Shaping a minibinder against TusD

The starting design is a 92-residue minibinder that lays a helix and the edge of a β-sheet against its target, the bacterial sulfurtransferase complex subunit TusD.

Target sequence: MRLTILVQCPPQAYSDSLNALNFSAAALKRGHSIDKVFFYGDGVYTAGAQTAAAQDDKSVSELWQNFIEENSIDALVCISSATQRGIIDDERFSRTNTNNMTCLPCYRIAGLGELIDAYQQGHRLIQFH

Starting binder: GFHLKGSFSFDELLEFLRKYIGDEDVQFIKEILEEHYEDNGVDIDEVIISVEIRLISKDEDTGEAFIKITIYDSDPDDESGFEFSMISPLKQ

The two are predicted to dock like this:
């Protein structure tokens, strides 16, 4: 089965975010494929290149980063959600020194068109709130 | 609109889902639930699983309908909480 995983829960919702990660890992273990993991709403904070000050947030965000990199997951961050929350692509603001929160390199910023494309390709959409 | 709720044993849940979604989607849910409870050392034959089904969309041109299936552990004492939603075509 080909899956697209939608993550709305922020990393601060530790149990919910960890549930989404564990589900995704179980799906790969059972031989399914993950086409995309799409973070939107408060979920976009998962992709932030934050300082180590938020210990619990860092732990879940690190687990997601490791999972994405180890499995070569196409991990997306909703552009409108990211903009509203101050998560930015370094390339769009390379001329400024305001790096309050930047997107980790393993993520890419994208619009909702990517979800529509996955849906039209017959992928199963799995959502975590 | 269309909205169903229920709580089932594992086998009853699978039988219930077969009324609404295709065999591939039922098998996927079966495998994921088996993996989850195995990883937590829980006997899946002892659990009660809650399900909610809602209509998401219906294509007026083709008549195809899509449902959102939310599956979650109904045990209120389990702090490790298990919940996910799946968008699936409604079975004819």
């Amino acid at each position: 089965m080909r899956l697209t995983i939608l993550v709305q829960c922020p990393p601060q919702a530790y149990s919910d975010s960890l549930n989404a990660l564990n589900f995704s890992a179980a799906a790969l273990k059972r031989g399914h494929s993950i086409d995309k993991v799409f973070f939107y709403g408060d979920g976009v904070y998962t992709a932030g290149a934050q300082t180590a000050a938020a210990q619990d947030d860092k732990s879940v965000s690190e687990l997601w980063q490791n999972f994405i990199e180890e499995n070569s997951i196409d991990a997306l961050v909703c552009i409108s959600s990211a903009t509203q929350r101050g998560i930015i692509d370094d390339e769009r603001f390379s001329r400024t020194n305001t790096n309050n929160m930047t997107c980790l390199p393993c993520y890419r910023i994208a619009g909702l068109g990517e979800l529509i494309d996955a849906y039209q390709q017959g992928h199963r959409l799995i959502q975590f709130h | 609109g269309f909205h169903l709720k229920g709580s089932f044993s594992f086998d009853e849940l699978l039988e219930f889902l077969r009324k609404y979604i295709g065999d591939e989607d039922v098998q996927f849910i079966k495998e994921i639930l088996e993996e989850h409870y195995e990883d937590n050392g829980v006997d899946i034959d002892e659990v009660i699983i809650s399900v909610e089904i809602r209509l998401i969309s219906k294509d007026e041109d083709t008549g195809e309908a899509f449902i959102k299936i939310t599956i979650y552990d109904s045990d209120p004492d389990d702090e490790s909480g298990f919940e996910f939603s799946m968008i699936s075509p409604l079975k004819q």

The binder's second helix presents Phe28 and Ile32 to a nonpolar patch around TusD's Phe23, with acidic residues reaching Lys29, Arg30 and Arg124. Its fourth strand pairs with the target strand carrying Leu125 and Gln127. Every structure and binding effect here is a computational prediction, not a measurement.

Each round mutates the template, the best design so far. Mutated residues always belong to the binder.

Round 1. What do Ile32→Asn and Ser85→Gly do together? Ile32 rests on TusD's Phe23, Ala26 and Ala27, while Ser85 hydrogen-bonds to target Gln127, backbone to backbone.

Result: The modelled interaction gets weaker, and no reliable pose emerges. A polar amide may suit the nonpolar patch poorly, and glycine may loosen the strand, but the two effects cannot be separated.

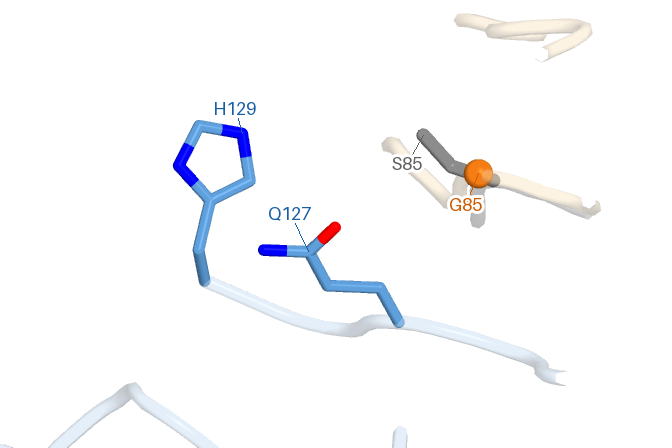
Ser85→Gly beside Gln127 and His129, with the old side chain gray, the new one orange and target residues blue. Here and below, any dashes link polar atoms that lie close in one sampled model; only those that persist from model to model count as bonds in the text.

Round 2. How does His36→Phe fare? This histidine, on the second helix, has no consistent contact with TusD.

Result: The mutation is predicted to weaken binding. The new ring only grazes target Asn19, which does not explain the loss.

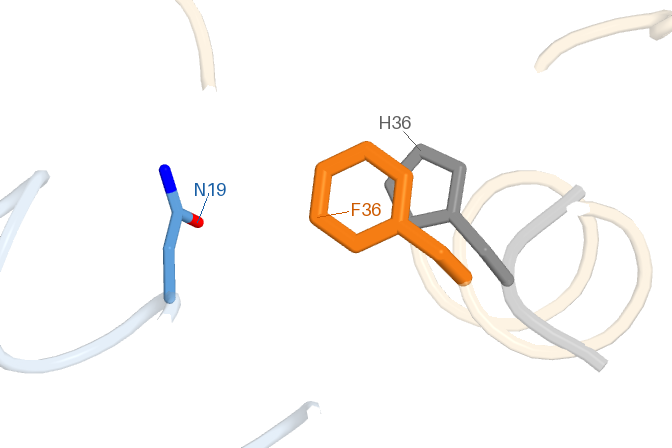
His36→Phe with target Asn19.

Round 3. What about Leu55→Glu with Lys68→Glu? Leu55, on the second strand, makes no lasting target contact, and Lys68, on the third, hydrogen-bonds to TusD's Gln127.

Result: Predicted binding is essentially unchanged, and the template stays. Glu55 remains out of contact and Glu68 just brushes Gln127, suggesting that the hydrogen bond is dispensable here.

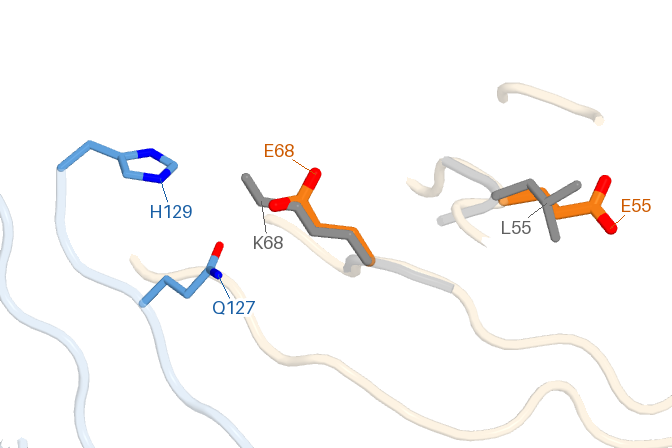
Lys68→Glu and Leu55→Glu, with target Gln127 and His129.

Round 4. What follows from Gly81→Asn and Phe82→Ser? Both loop residues lightly touch TusD's Asn19.

Result: The modelled interaction weakens. Neither replacement holds a target contact, and the binder's helix loses its packing on Ala26, Ala27 and Lys29. The loop may help position that helix.

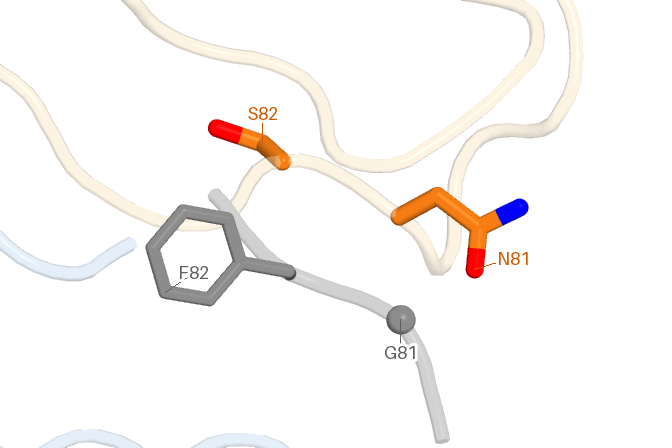
Gly81→Asn and Phe82→Ser, with the old binder laid onto the new pose and no target residue close enough to draw.

Round 5. How does the complex respond to Glu31→Arg and Ser57→Asp? Glu31, on the helix, lies against TusD's Arg30 and hydrogen-bonds to its His32. Ser57, on the second strand, skims target Tyr119.

Result: The pair is predicted to weaken binding greatly, leaving no trustworthy pose. Repulsion between the new arginine and Arg30 is plausible, though Asp57 could also contribute.

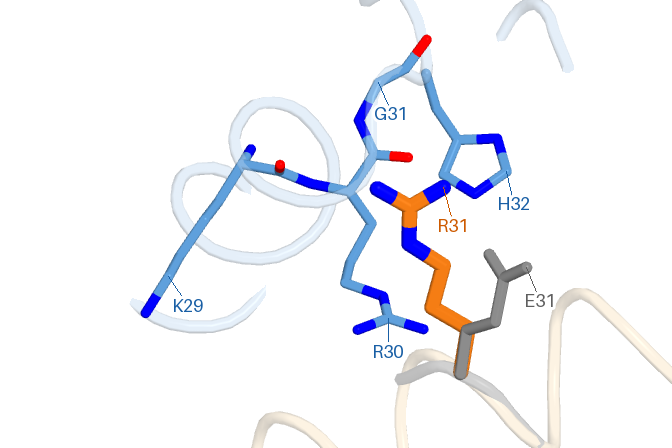
Glu31→Arg laid onto the template's pose, near target Lys29, Arg30 and His32.

Round 6. What happens with Glu35→Gln and Pro89→Asn? Glu35, on the helix, packs against TusD's Ala26 and Lys29 and forms a salt bridge with the lysine. Pro89, on the fourth strand, leans on target Arg124.

Result: The modelled interaction gets stronger, and both mutations enter the template. Gln35 keeps that packing, extends it to Arg30 and hydrogen-bonds to the arginine, while Asn89 has no steady partner. The binder's Asp39 takes over the Lys29 salt bridge, Glu34 pairs with Arg30, and Phe28 reaches Ile126, although Ile32 leaves Ala26. The helix may be settling better, but this round cannot credit either mutation alone.

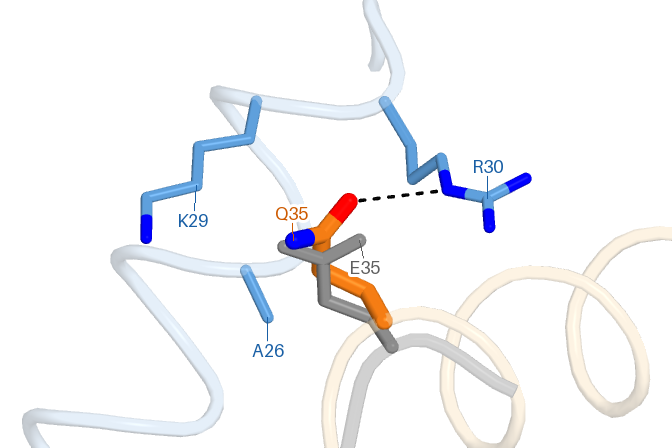
Glu35→Gln with target Ala26, Lys29 and Arg30.

Round 7. What does Glu31→Arg do by itself? The glutamate still sits against TusD's Arg30 and hydrogen-bonds to His32.

Result: Predicted binding gets much weaker, with no dependable pose, so Asp57 is not needed for such a loss. Removing an acidic hydrogen-bond acceptor and placing a positive charge beside Arg30 are the likely causes.

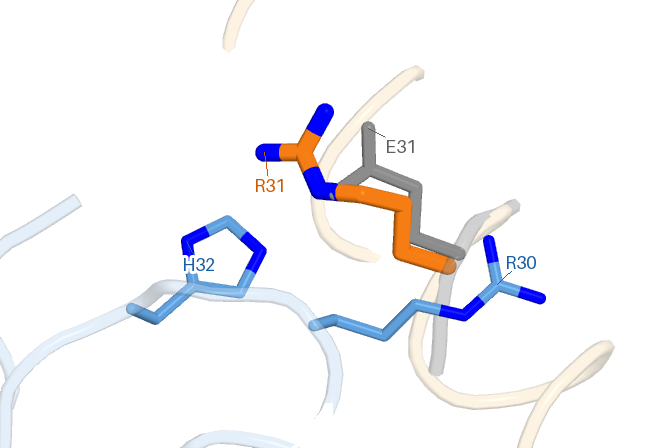
Glu31→Arg laid onto the template's pose, beside target Arg30 and His32.

Round 8. What is the effect of Ile32→Val? The isoleucine now contacts TusD's Phe23 and Ala27.

Result: The mutation is predicted to strengthen binding and is carried forward. Valine keeps both contacts, while binder Gln35 loses its hydrogen bond to Arg30. The contacts show no obvious gain, but a smaller side chain that remains nonpolar, unlike asparagine, may fit more comfortably.

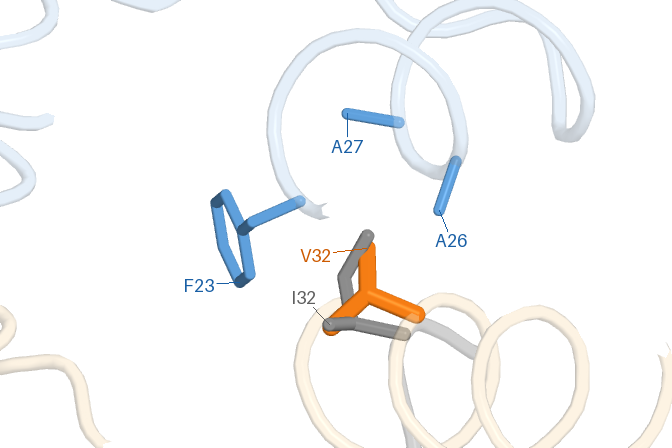
Ile32→Val with target Phe23, Ala26 and Ala27.

Round 9. How do Lys68→Tyr and Phe82→Tyr fare? Lys68 now hydrogen-bonds to TusD's Gln127 and His129, and Phe82 grazes its Asn19.

Result: The modelled interaction gets weaker. Tyr68 bonds only to Gln127, Tyr82 settles against Asn19 and Phe23, and binder Met86 loses target Met1. With contacts both gained and lost, the cause is unclear.

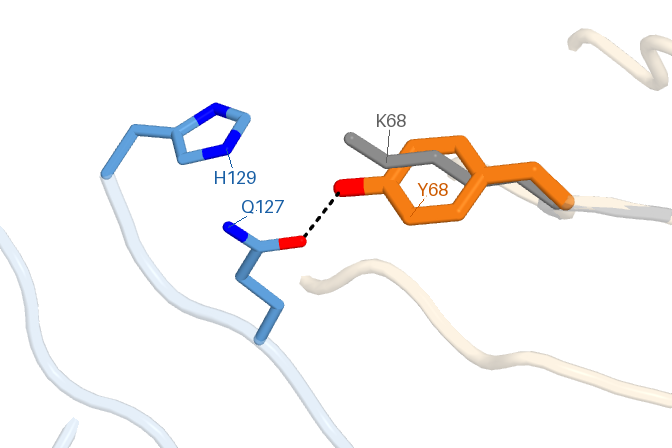
Lys68→Tyr with target Gln127 and His129.

Round 10. What comes of Asp39→Gln and Phe66→Trp? Asp39, on the helix, forms a salt bridge with TusD's Lys29, while Phe66, on the third strand, rests on its Tyr119.

Result: Predicted binding weakens sharply, and the binder shifts. Gln39 now meets Asn22 and Trp66 meets Leu125. New contacts form with Tyr119, Asn19 and His129, but the helix loses packing on Met1, Arg124 and His32. The missing charge, the larger ring or both may unseat it.

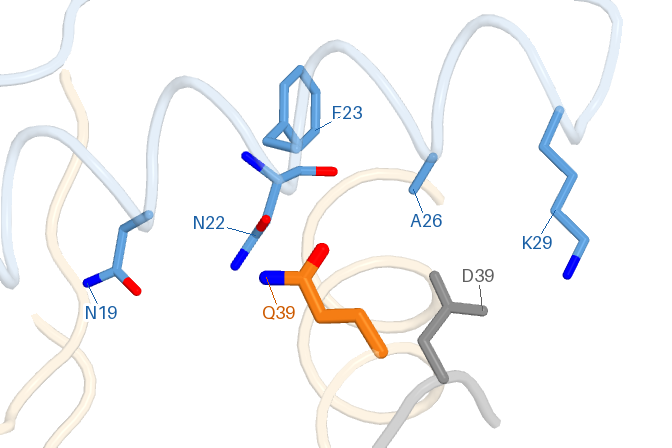
Asp39→Gln near target Asn19, Asn22, Phe23, Ala26 and Lys29.

Round 11. What does Phe84→His do? This ring, on the fourth strand, nestles among TusD's Phe23, Ile126 and Phe128.

Result: The modelled interaction becomes far weaker, and the pose is uncertain. Histidine is smaller and more polar, so it probably fills this greasy site poorly and costs more to strip of water.

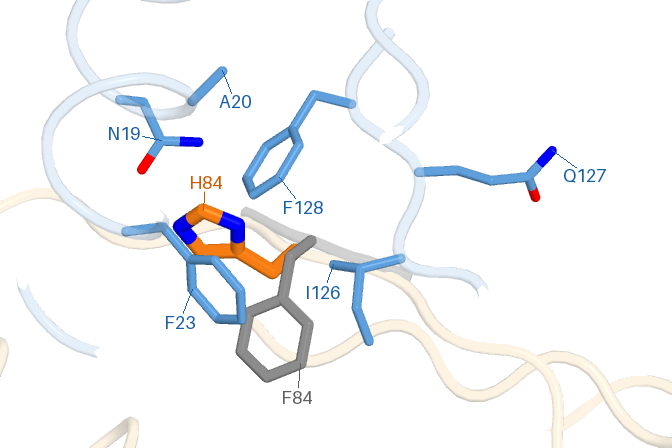
Phe84→His laid onto the template's pose, among target Phe23, Ile126 and Phe128.

Round 12. And Met86→Trp? Further along that strand, the methionine touches TusD's Met1, Arg124 and Ile126.

Result: This is predicted to weaken binding substantially. Tryptophan has the same partners, and binder Phe28 even gains Ala27, so the contacts offer no explanation. A bulky, rigid ring may strain a space that flexible methionine fits.

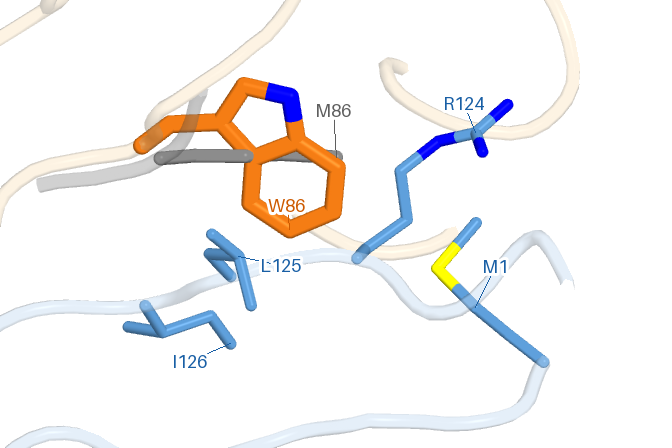
Met86→Trp with target Met1, Arg124, Leu125 and Ile126.

Round 13. What happens with Glu31→Asn and Asp39→Val? Glu31 engages TusD's Arg30 and His32, and Asp39 pairs with its Lys29.

Result: The modelled interaction gets much weaker, with no convincing pose. Both mutations remove negative charge facing a basic part of the target, a likely reason, though their shares are unknown.

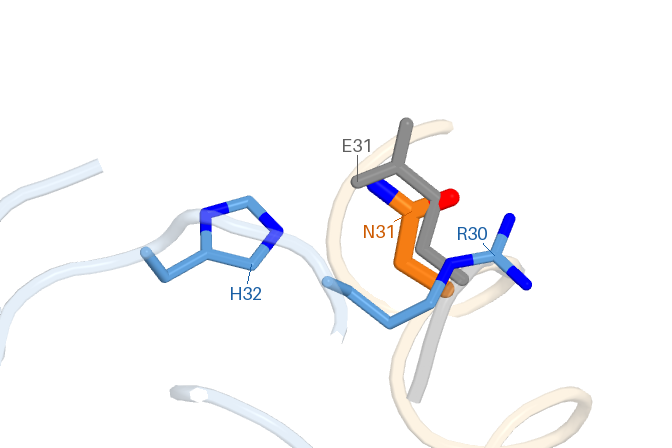
Glu31→Asn laid onto the template's pose, beside target Arg30 and His32.

Round 14. How does Gln35→Asp fare? The glutamine lies across TusD's Ala26, Lys29 and Arg30.

Result: Predicted binding drops steeply. Asp35 forms a salt bridge with Arg30 but gives up the packing. Elsewhere, Val32 loses target Ala27, Asp39 its bridge to Lys29, and Lys68 its bond to His129. Glutamine and the original glutamate both reach Ala26 and Lys29, so length seems to matter more than a negative charge.

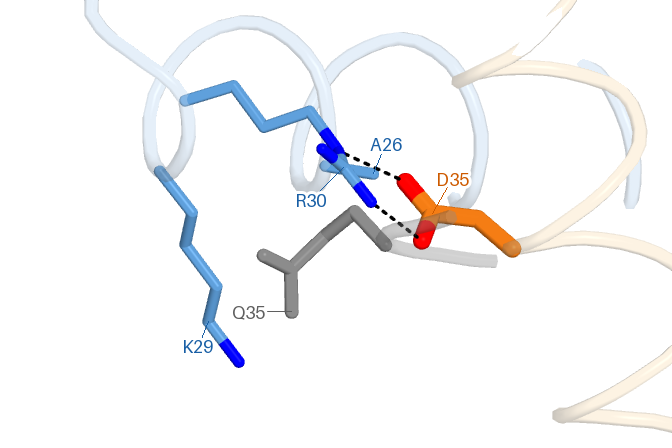
Gln35→Asp with target Ala26, Lys29 and Arg30.

Round 15. What does His36→Phe do in the present template? The histidine now makes glancing contact with TusD's Ala26.

Result: The modelled interaction gets stronger, and Phe36 joins the template. The ring packs against Asn19, Asn22 and Phe23. Val32 reaches Ala26, Asp39 packs against Lys29, and Glu31 adds a backbone hydrogen bond to Arg30. In exchange, Glu83 loses a backbone bond to Asn19, and Met86 and Ile87 lose packing on Met1 and Leu125.

The same mutation was unfavorable in round 2. Since then the binder has acquired Val32, Gln35 and Asn89, and the first two, neighbors on the helix, may let the ring reach the surface.

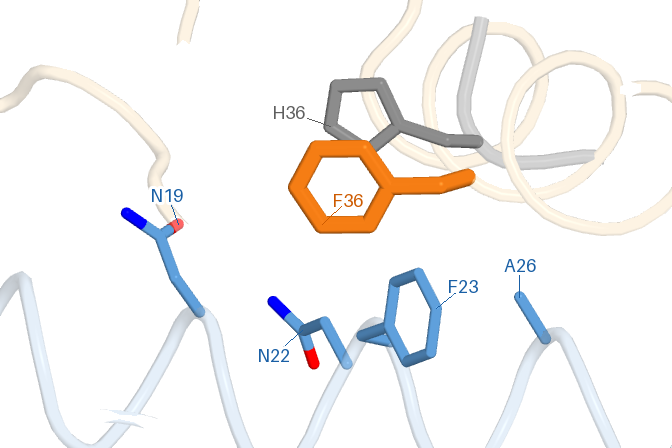
His36→Phe with target Asn19, Asn22, Phe23 and Ala26.

Round 16. What about the reversal Asn89→Pro? The asparagine has no regular contact with TusD.

Result: Predicted binding holds about level, so Asn89 stays. Proline only brushes target Arg124. This suggests that Gln35 drove the gain in round 6, though the template has changed since.

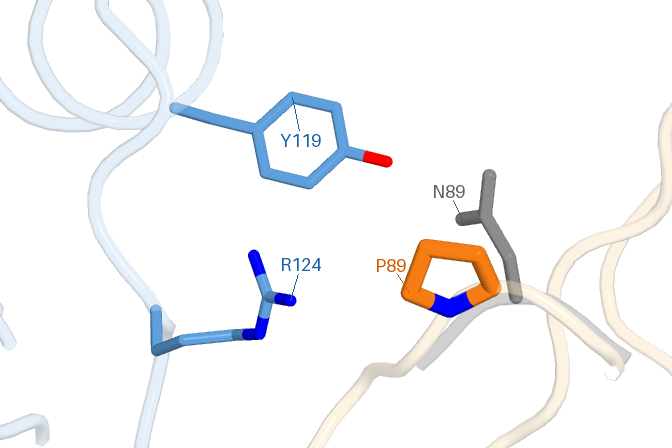
Asn89→Pro with target Tyr119 and Arg124.

Round 17. What is the effect of Ser88→Ala? This serine on the fourth strand has no steady target partner.

Result: The modelled interaction is much the same, and the template is kept. Alanine finds no partner either, so the position probably contributes little.

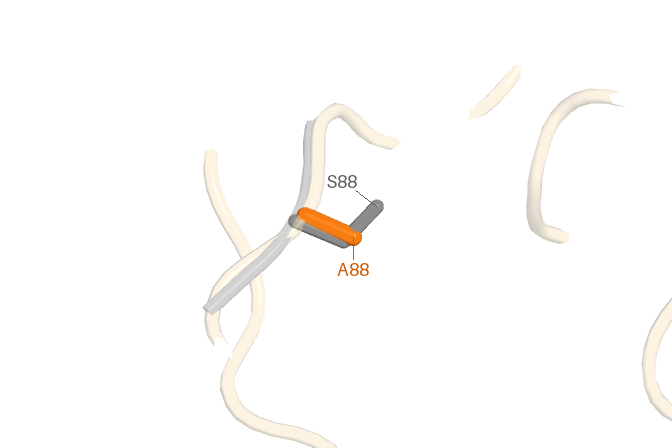
Ser88→Ala, with no target residue close enough to draw.

Round 18. What does Phe28→Tyr do? This helix residue sits among TusD's Met1, Leu3, Phe23, His32 and Ile126.

Result: The mutation is predicted to weaken binding severely, and no credible pose remains. The added hydroxyl probably lacks room or a hydrogen-bond partner in this mostly nonpolar pocket.

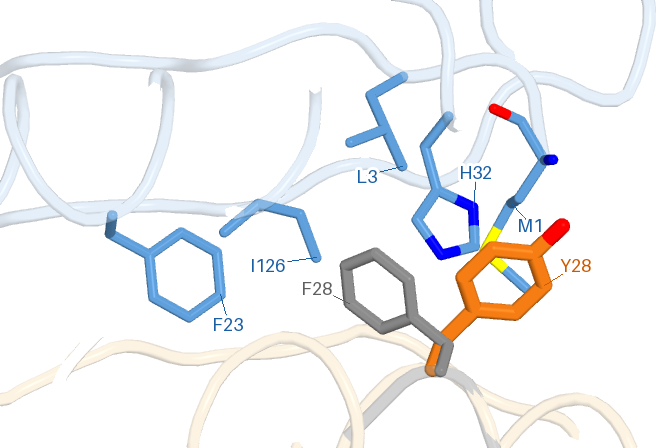
Phe28→Tyr laid onto the template's pose, among target Met1, Leu3, Phe23, His32 and Ile126.

Round 19. How does Ser80→Lys fare? This loop serine skims TusD's Ser15 and Asn19.

Result: Predicted binding hardly moves, and the mutation is not kept. Lysine makes no lasting contact, as might be expected at the rim of the interface.

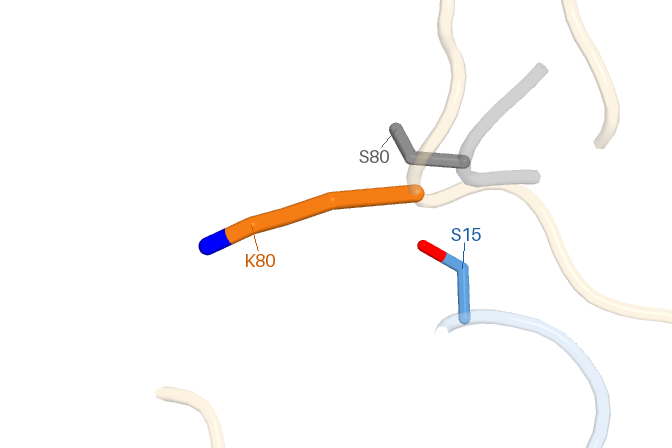
Ser80→Lys with target Ser15.

The best design overall is the one from round 15, carrying Ile32→Val, Glu35→Gln, His36→Phe and Pro89→Asn. Its modelled interaction is much stronger than the starting design's, and its interface is predicted with confidence.

Final binder: GFHLKGSFSFDELLEFLRKYIGDEDVQFIKEVLEQFYEDNGVDIDEVIISVEIRLISKDEDTGEAFIKITIYDSDPDDESGFEFSMISNLKQ

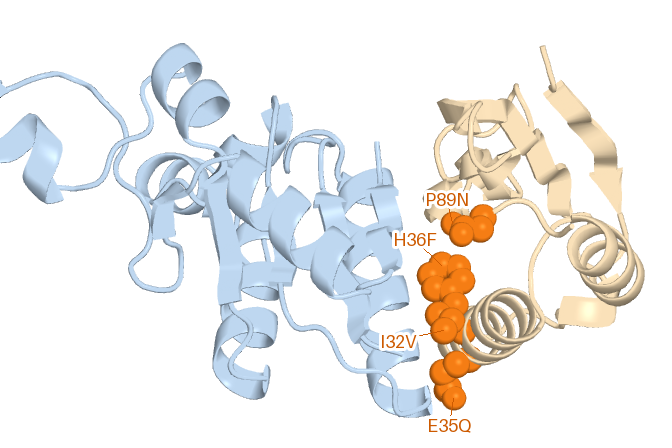
The final complex, with TusD pale blue, the binder pale orange and side chains that differ from the start as orange spheres.

What does TusD want from a binder? The predictions favor a closely fitted nonpolar core around its Phe23 and Ile126: phenylalanine at binder positions 28 and 84, a small valine at 32 and a flexible methionine at 86. Phenylalanine at 36 extends that core, but is favored only in the template that already has Val32 and Gln35.

Around the core, they favor Glu31 facing the target's Arg30 and His32, and the long, neutral Gln35 across Ala26, Lys29 and Arg30. The best model also pairs binder Glu24 and Asp25 with Arg124, Glu34 with Arg30, and Asp39 with Lys29. It rests Phe66 on Tyr119 and Phe82 on Asn19 and Phe23, and joins the backbone of Ser85 and Ile87 to the target's strand. None of these last contacts was tested in isolation.

The predictions disfavor polar groups at binder positions 28 and 84, tryptophan at 86, arginine at 31 and a short acid at 35, even one that makes a salt bridge. Positions 80, 88 and 89 appear tolerant of the substitutions tried.